# Designing a nanobody against a Streptomyces monooxygenase

A proline stood exposed on one helix of the target, offering a rigid, nonpolar ring amid polar neighbours. The target was antibiotic biosynthesis monooxygenase from Streptomyces, and the binder was a 119-residue nanobody. All structures and binding effects here were computed, not measured, and may be mistaken.

Target sequence: MEFIQIIDYETTQPEAVQALGERFRKEQEGVPGGPSRVMWLHDRDNPDRYVTLLEFPSYEEAMANSGRPEVQEFAARMTELCSREPVFSNCDLRERMER

Starting nanobody: EVQLVESGGGLVQPGGSLRLSCAASGRTSSIDIMGWFRQAPGQEREFVALIRLDDGSTDYSDSAKGRFTISRDNAKNTVYLQMNSLKPEDTGVYFCAAFELKRGFKIYWGQGTQVTVSS

In silico complex, binder last:
């Protein structure tokens, strides 16, 4: 079953977050595993709030990704740039509809 | 809801050894991984070592391999970092970390313990 991890966070340093994310993605080029799709969202109603959606083929692949040391290091660095502790939600994809 | 207490830091000469301890307390049953990170002034916090609590497997940063060993006490929620052949570059604050992966990914941090390697 496809799996979505939702990361809900706030930052006053979005450029630093973007740079950290770009560095991480570059380091992960060619490395197997990791999310199949990433969407980075900015809340129109709360300017400091962002949401990252990570798609994985399965819950098991998402948990394996979270257990990798480089992902944990990335997460720690991201948390330091946030004005609050990020909130993670682990979701099964129940339905996808395309029009 | 999880507290981590580090100990064992100090001042040591190059080539020396230190053993760090981290005791976890509180609602520890949800912790999947424990490990160590370090931070020098003006630098990013960086990974040092981790141990997976389910099977005891470990991972090390390139700078730690061959010199540092992470281990755990089976009877307690305590992990250790044995640091040998210490170099001035190892100087920094060492933080114990605990990772909860299966209930929305959570990081718990200790207060840190200072390690200083200098003559």
């Amino acid at each position: 079953m496809e799996f979505i991890q939702i990361i809900d966070y706030e930052t006053t340093q979005p450029e630093a977050v973007q740079a950290l994310g770009e560095r991480f993605r570059k380091e992960q080029e060619g490395v197997p595993g990791g999310p199949s799709r990433v969407m980075w969202l900015h809340d129109r109603d709360n300017p400091d709030r962002y949401v990252t959606l990570l798609e994985f083929p399965s819950y098991e692949e998402a948990m394996a990704n979270s257990g990798r040391p480089e992902v944990q290091e990335f997460a720690a660095r991201m948390t330091e740039l946030c004005s609050r502790e990020p909130v993670f939600s682990n979701c099964d994809l129940r339905e996808r509809m395309e029009r | 809801e999880v507290q981590l207490v580090e100990s064992g830091g100090g001042l040591v000469q190059p080539g020396g050894s230190l053993r760090l301890s981290c005791a976890a307390s509180g609602r520890t049953s949800s912790i999947d991984i424990m490990g160590w990170f370090r931070q020098a002034p003006g630098q990013e916090r960086e990974f040092v070592a981790l141990i997976r609590l389910d099977d005891g497997s470990t991972d090390y940063s390139d700078s730690a391999k061959g010199r540092f060993t992470i281990s755990r006490d089976n009877a307690k929620n305590t992990v250790y970092l044995q640091m040998n052949s210490l170099k001035p570059e190892d100087t920094g604050v060492y933080f114990c970390a605990a990772f909860e992966l299966k209930r929305g990914f959570k990081i718990y941090w200790g207060q840190g313990t200072q390690v200083t390697v200098s003559s």

Numbering runs sequentially along each chain, without an antibody scheme. That proline, target P69, lay against binder F47, L50 and D59. Nearby, binder E44 formed salt bridges with target R23 and R77, while the binder's CDR3 loop reached toward target F88. Each trial made replacements in the baseline, the best nanobody so far.

## Trial 1: Position 104

The first replacement was G to W at position 104, in CDR3, where glycine grazed target F88 and N90. The predicted effect was strongly negative. No reliable pose emerged, perhaps because the large indole had no room beside the target's strands.

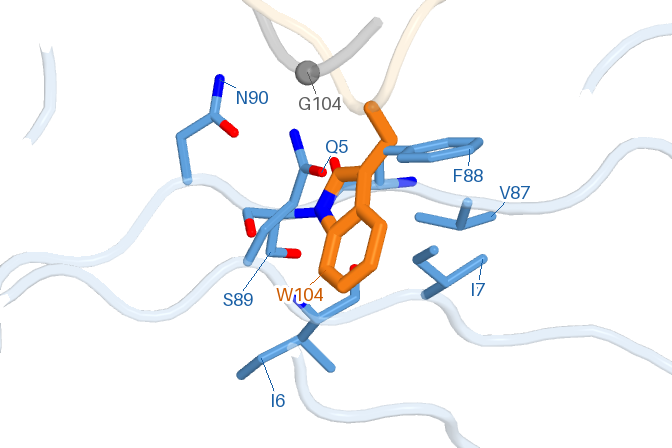
G to W at position 104 near target F88 and N90, with the old residue gray, the new one orange and the target blue. Dashes in these pictures mark polar contacts in a single prediction; the text goes by what most predictions agree on, which may be fewer bonds.

## Trial 2: Positions 33 and 101

I to D at position 33 (CDR1) accompanied L to D at position 101 (CDR3). The old residues rested on target G67 and S66, respectively. The variant badly underperformed in silico and could not be placed with confidence. Burying carboxylates where hydrocarbon had been was probably costly, though neither replacement was tested alone.

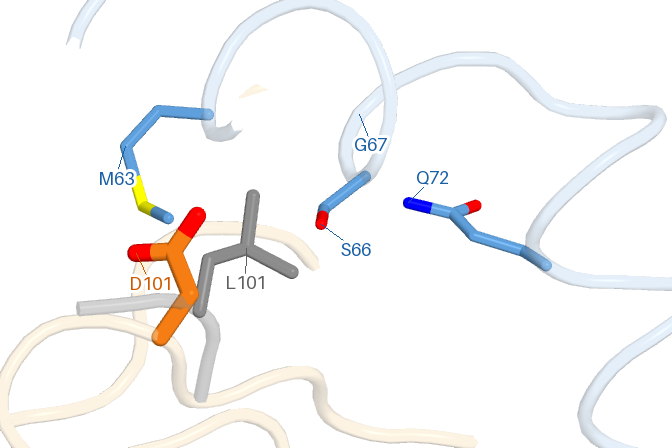
L to D at position 101, with target M63, S66, G67 and Q72.

## Trial 3: Positions 33 and 101

The same contacts with target G67 and S66 were tested by I to P at position 33 and L to Q at position 101. The pair was expected to reduce affinity. The pose changed: binder P33 met target Y59 and M63, and binder Q101 hydrogen-bonded to target Y59 and N90. These contacts apparently did not repay the loss of the original arrangement.

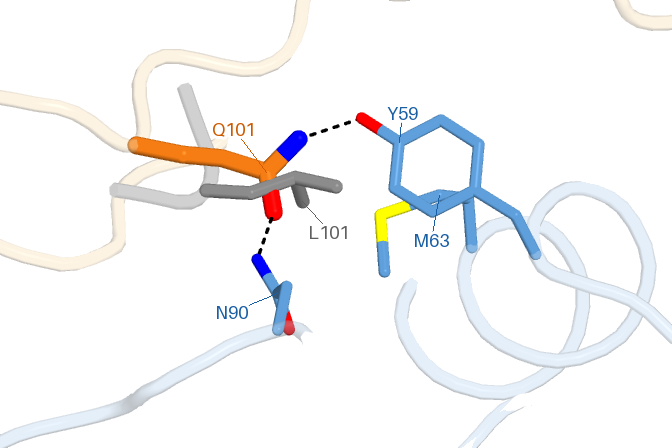
L to Q at position 101, with target Y59, M63 and N90.

## Trial 4: Position 99

F to H at position 99 altered a CDR3 ring lying against target Q72. A large predicted loss followed, with no dependable pose. Histidine is also aromatic, so its greater polarity may have been the problem.

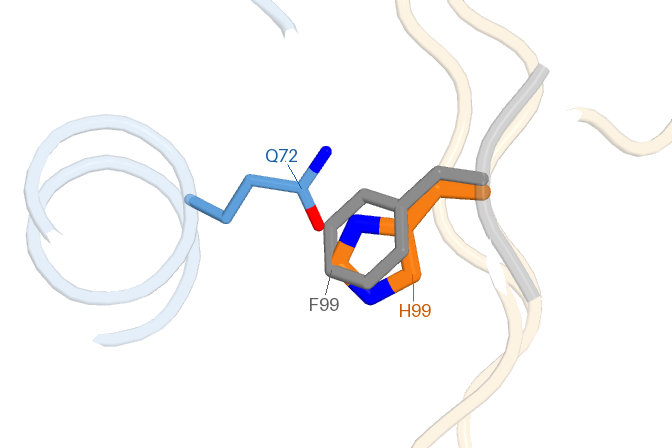
F to H at position 99, beside target Q72.

## Trial 5: Position 104

G to E at position 104 put an acid in place of the glycine skimming target F88 and N90. This was predicted to be harmful. The nanobody took a different pose, with E104 just brushing target P32, which suggested that the original pose could not house the side chain.

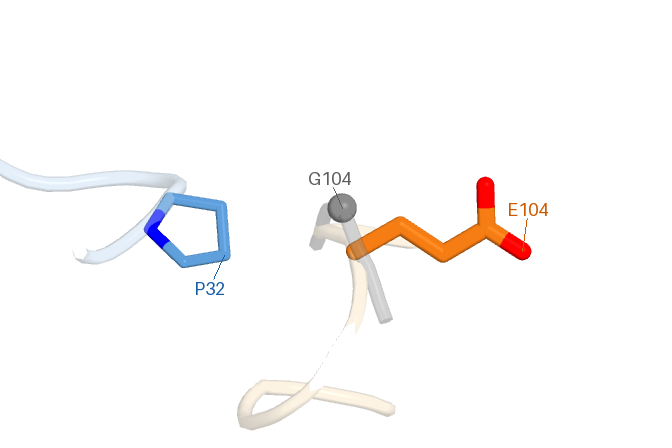
G to E at position 104, with target P32.

## Trial 6: Position 50

L to I at position 50 changed a CDR2 residue resting on target P69. The variant outperformed the baseline in silico and took its place. Isoleucine touched the same proline, so the contacts did not explain the gain. Branching nearer the backbone may have subtly altered the fit.

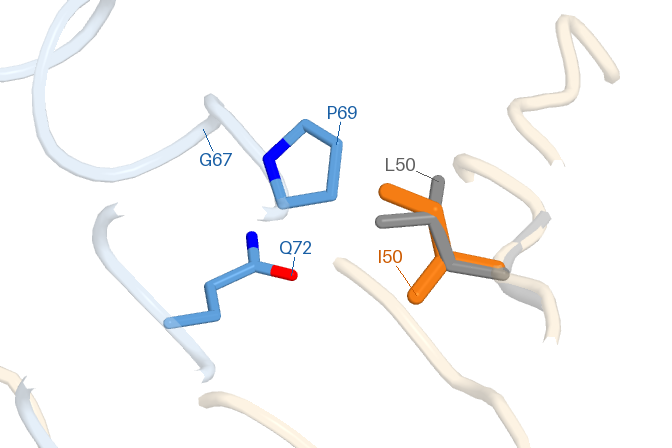
L to I at position 50, with target G67, P69 and Q72.

## Trial 7: Position 104

With I50 carried forward, G to D at position 104 added a short acid where glycine lightly touched target F88 and N90. It was expected to reduce affinity sharply, and the pose became uncertain. Glycine allows backbone angles that other residues resist, and this loop may have needed them.

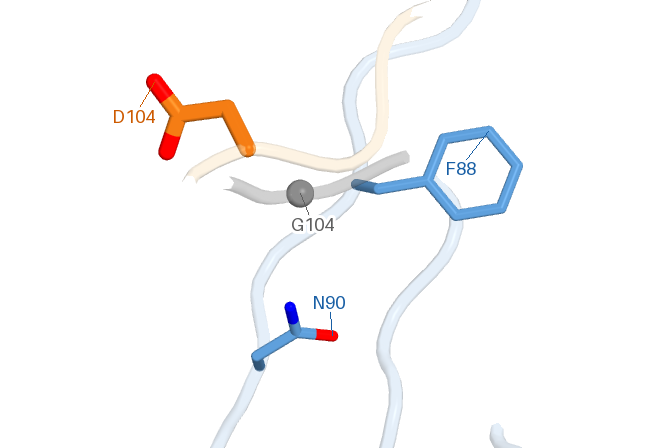
G to D at position 104, with target F88 and N90.

## Trial 8: Position 102

K to Y at position 102 replaced a CDR3 lysine in marginal contact with target Y59, M63 and N90. The predicted loss was large, and no trustworthy pose remained. Such faint contacts did not explain it, although a stiff ring might fit less easily than a flexible chain.

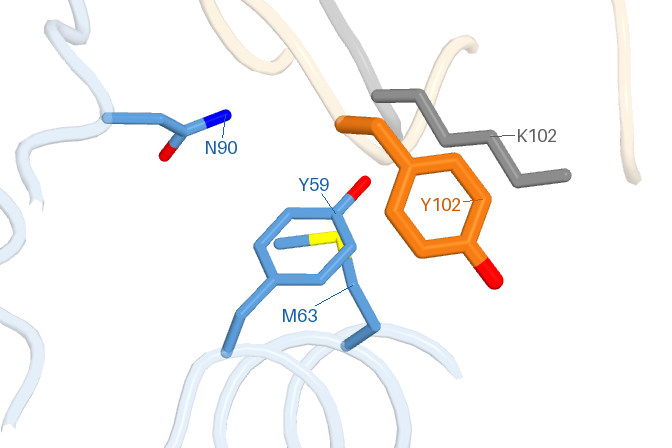
K to Y at position 102, with target Y59, M63 and N90.

## Trial 9: Positions 33 and 50

I to A at position 33 shortened the residue on target G67, while I to L at position 50 restored the original neighbour of target P69. The pair was predicted to be very harmful, leaving no credible pose. Since the starting design had docked with L50, the alanine was the likelier cause, perhaps through lost packing.

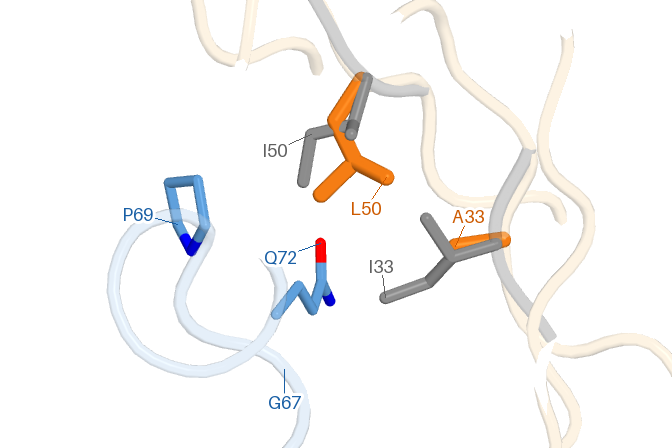
I to L at position 50 and I to A at position 33, with target G67, P69 and Q72.

## Trial 10: Positions 104 and 105

G to S at position 104, near target F88 and N90, came with F to E at position 105, whose ring contacted target S66, A75 and F88. The predicted effect was severely negative, with no settled pose. A charge plausibly suited this largely nonpolar patch poorly, but the serine could also have contributed.

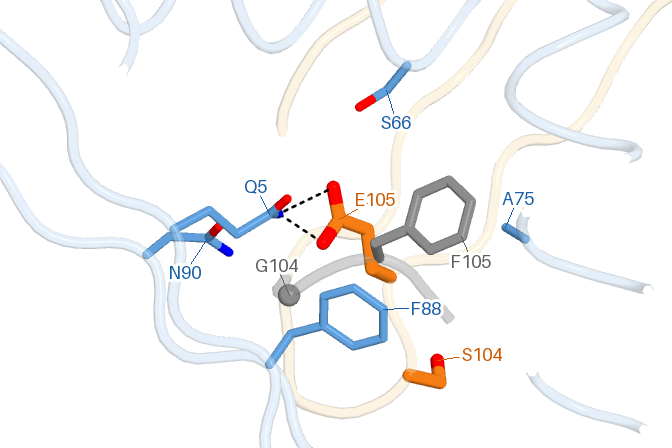
F to E at position 105 and G to S at position 104, with target S66, A75, F88 and N90.

## Trial 11: Position 104

G to L at position 104 offered a hydrophobic side chain where glycine grazed target F88 and N90. It underperformed heavily in silico and lacked a reliable pose. Aromatic, acidic and aliphatic residues had now all fared poorly here, pointing to space or backbone shape as the constraint.

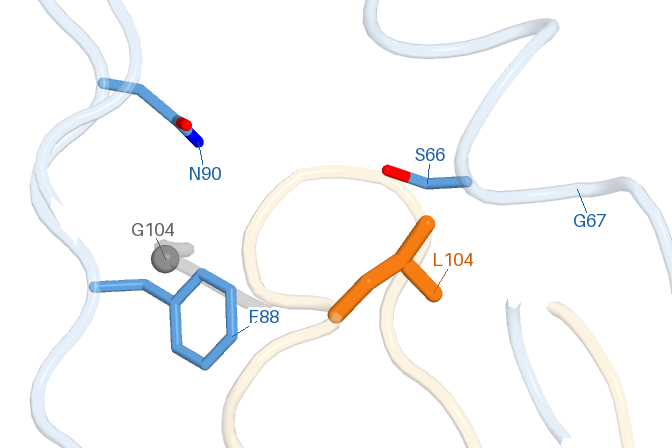
G to L at position 104, with target S66, G67, F88 and N90.

## Trial 12: Positions 104 and 105

G to L at position 104, beside target F88 and N90, was joined by F to Y at position 105, adding a hydroxyl to the ring on target S66, A75 and F88. The result was a large predicted loss and an unresolved pose. Leucine alone had done likewise, so little could be learned about tyrosine.

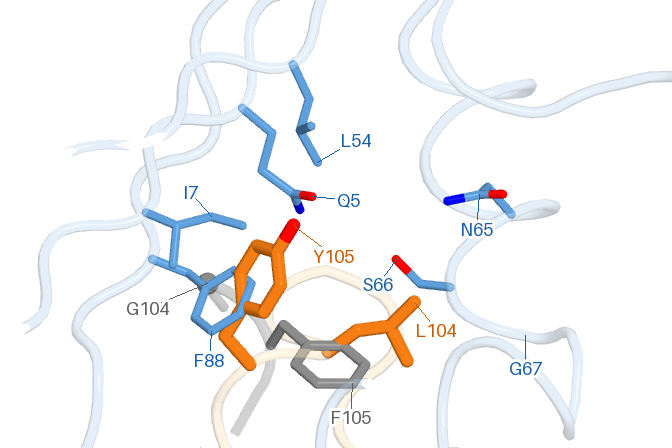
F to Y at position 105 and G to L at position 104, with target S66, G67 and F88.

## Trial 13: Positions 50 and 104

I to V at position 50 trimmed the residue on target P69, and G to T at position 104 enlarged the one near target F88 and N90. Together they were expected to reduce affinity greatly, and no convincing pose was found. Earlier trials made the missing glycine the stronger suspect.

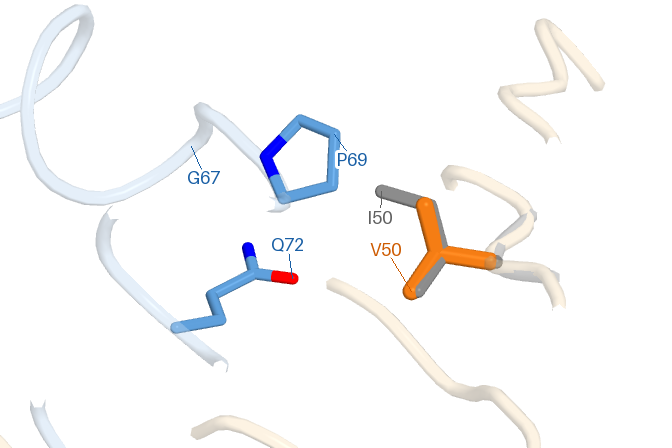
I to V at position 50, with target G67, P69 and Q72.

## Trial 14: Positions 103 and 105

R to S at position 103 removed a glancing contact with target N90, and F to M at position 105 exchanged the ring on target S66, A75 and F88. The combination was predicted to be highly harmful and could not be placed reliably. Flexible methionine may have been a poor substitute for a flat ring, though its effect was not isolated.

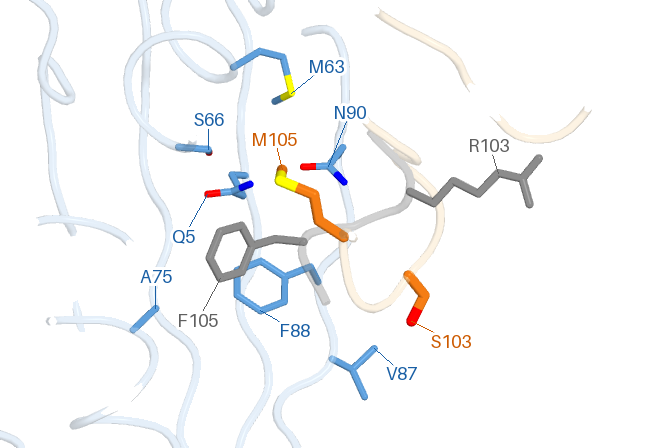
F to M at position 105 and R to S at position 103, with target S66, A75, F88 and N90.

## Trial 15: Position 105

F to L at position 105 was the sole replacement, again at the contact with target S66, A75 and F88. Its predicted effect was strongly negative, with no dependable pose. Hydrophobicity alone seemed insufficient, so the ring's reach and flat face probably mattered.

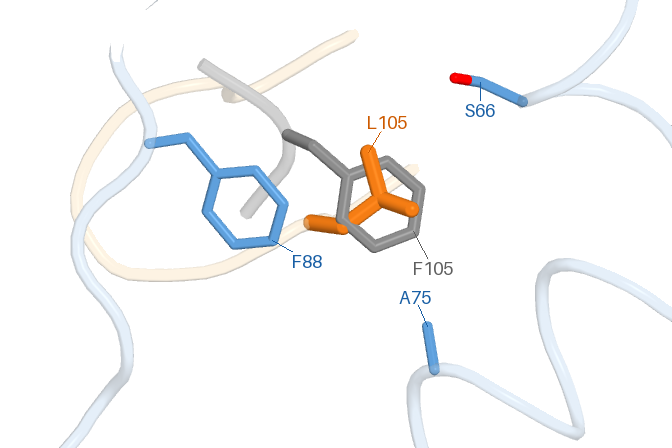
F to L at position 105, with target S66, A75 and F88.

## Trial 16: Positions 99 and 102

F to M at position 99, against target Q72, was paired with K to R at position 102, which skimmed target Y59, M63 and N90. The variant underperformed by a wide margin in silico, and its pose was uncertain. Both replacements kept their general chemistry, and the contacts did not reveal which was responsible.

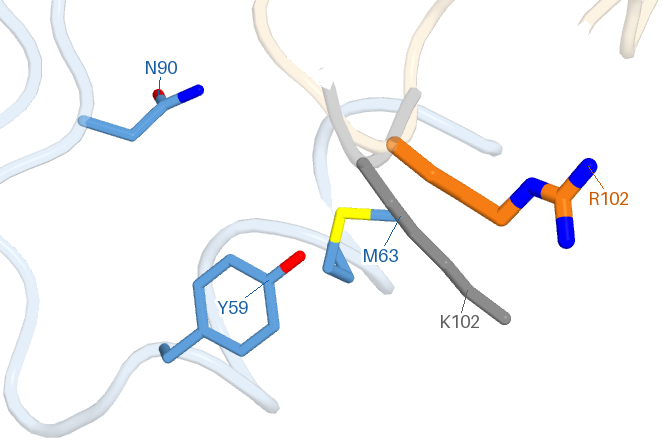
K to R at position 102, with target Y59, M63 and N90.

## Trial 17: Positions 99 and 104

F to H at position 99, on target Q72, was combined with G to S at position 104, near target F88 and N90. A steep predicted loss resulted, without a credible pose. Histidine alone had been similarly damaging in the starting design, so the serine could not be judged separately.

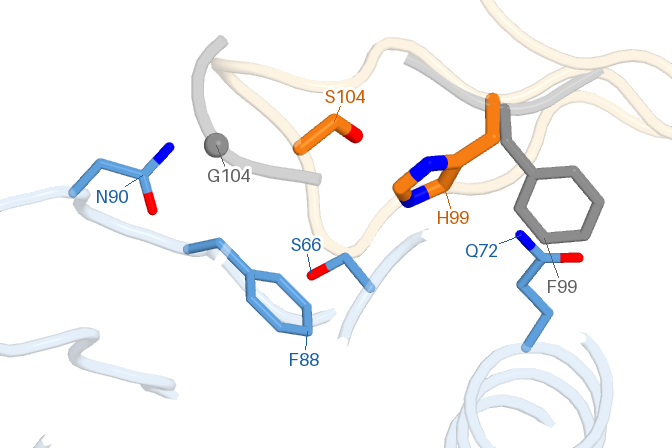
F to H at position 99 and G to S at position 104, with target S66, Q72, F88 and N90.

## Trial 18: Position 107

I to W at position 107 enlarged a CDR3 residue lying against target A75. This was expected to reduce affinity substantially, and no firm pose emerged. Alanine lets a partner approach its helix closely, probably too closely to leave room for an indole.

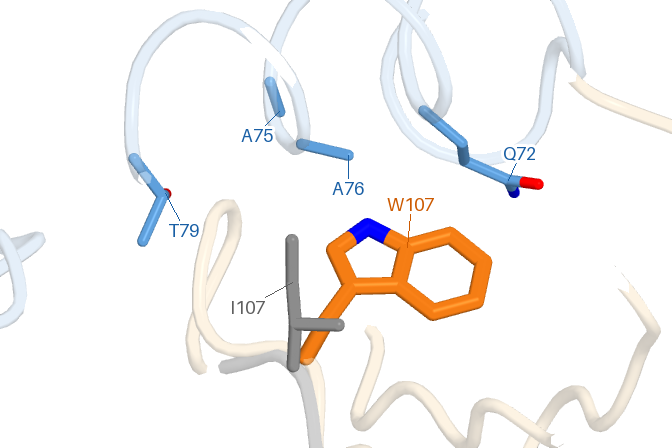
I to W at position 107, with target Q72, A75, A76 and T79.

## Trial 19: Positions 50 and 99

I to S at position 50 came with F to I at position 99, changing the residues on target P69 and Q72, respectively. The predicted effect was positive, and both were kept.

Binder S50 made no lasting target contact, while I99 still lay against target Q72. Binder L101 gained contact with target G67, whereas binder I33, K106 and I107 lost their packing against target G67, E85 and A75, respectively. Smaller side chains may have let the surfaces settle differently, but neither replacement could be credited alone.

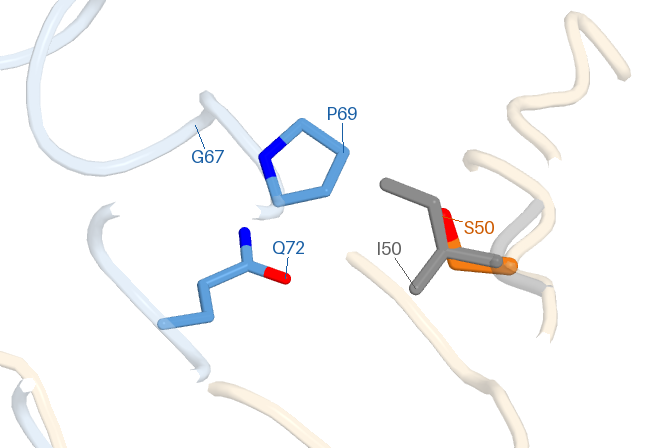
I to S at position 50, with target G67, P69 and Q72.

## What this target wants from a binder

The best design overall came from trial 19 and differed from the start by L to S at position 50 and F to I at position 99. It far outperformed the starting nanobody in silico, with a moderately confident predicted interface.

Final nanobody: EVQLVESGGGLVQPGGSLRLSCAASGRTSSIDIMGWFRQAPGQEREFVASIRLDDGSTDYSDSAKGRFTISRDNAKNTVYLQMNSLKPEDTGVYFCAAIELKRGFKIYWGQGTQVTVSS

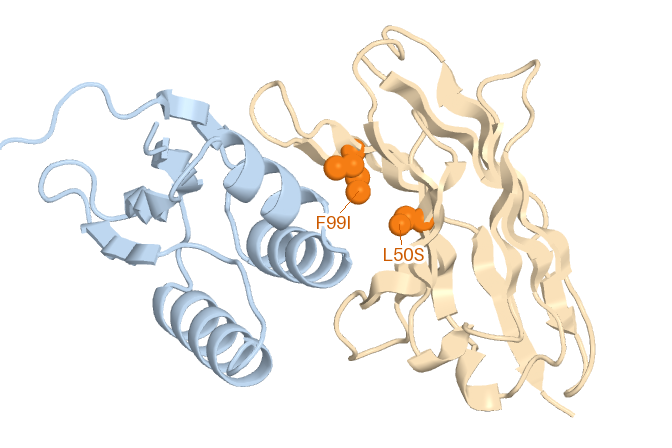
The final complex, with the target pale blue, the binder pale orange and side chains that differ from the start as orange spheres.

The binder's framework carried much of this interface, although it was never varied. Its E44 formed salt bridges with target R23 and R77, and its R45 with target E80. Its aromatic F37, F47 and W109 covered the target helix at P69, Q72, E73 and A76, with D59 of CDR2 also against P69.

In CDR3, the predictions favored phenylalanine at 105, against target S66, Q72, A75 and F88, and glycine beside it at 104. They also favored nonpolar residues at 99, facing target Q72, and at 101, facing target S66 and G67, though the evidence at 101 came only from paired replacements. Position 50 did not need to touch the proline when serine there accompanied I99.

The predictions argued against any side chain tried at 104, loss of the ring at 105, histidine at 99, tyrosine at 102 and tryptophan at 107. Less directly, they favored keeping isoleucine at 33 and avoiding acids at nonpolar contacts.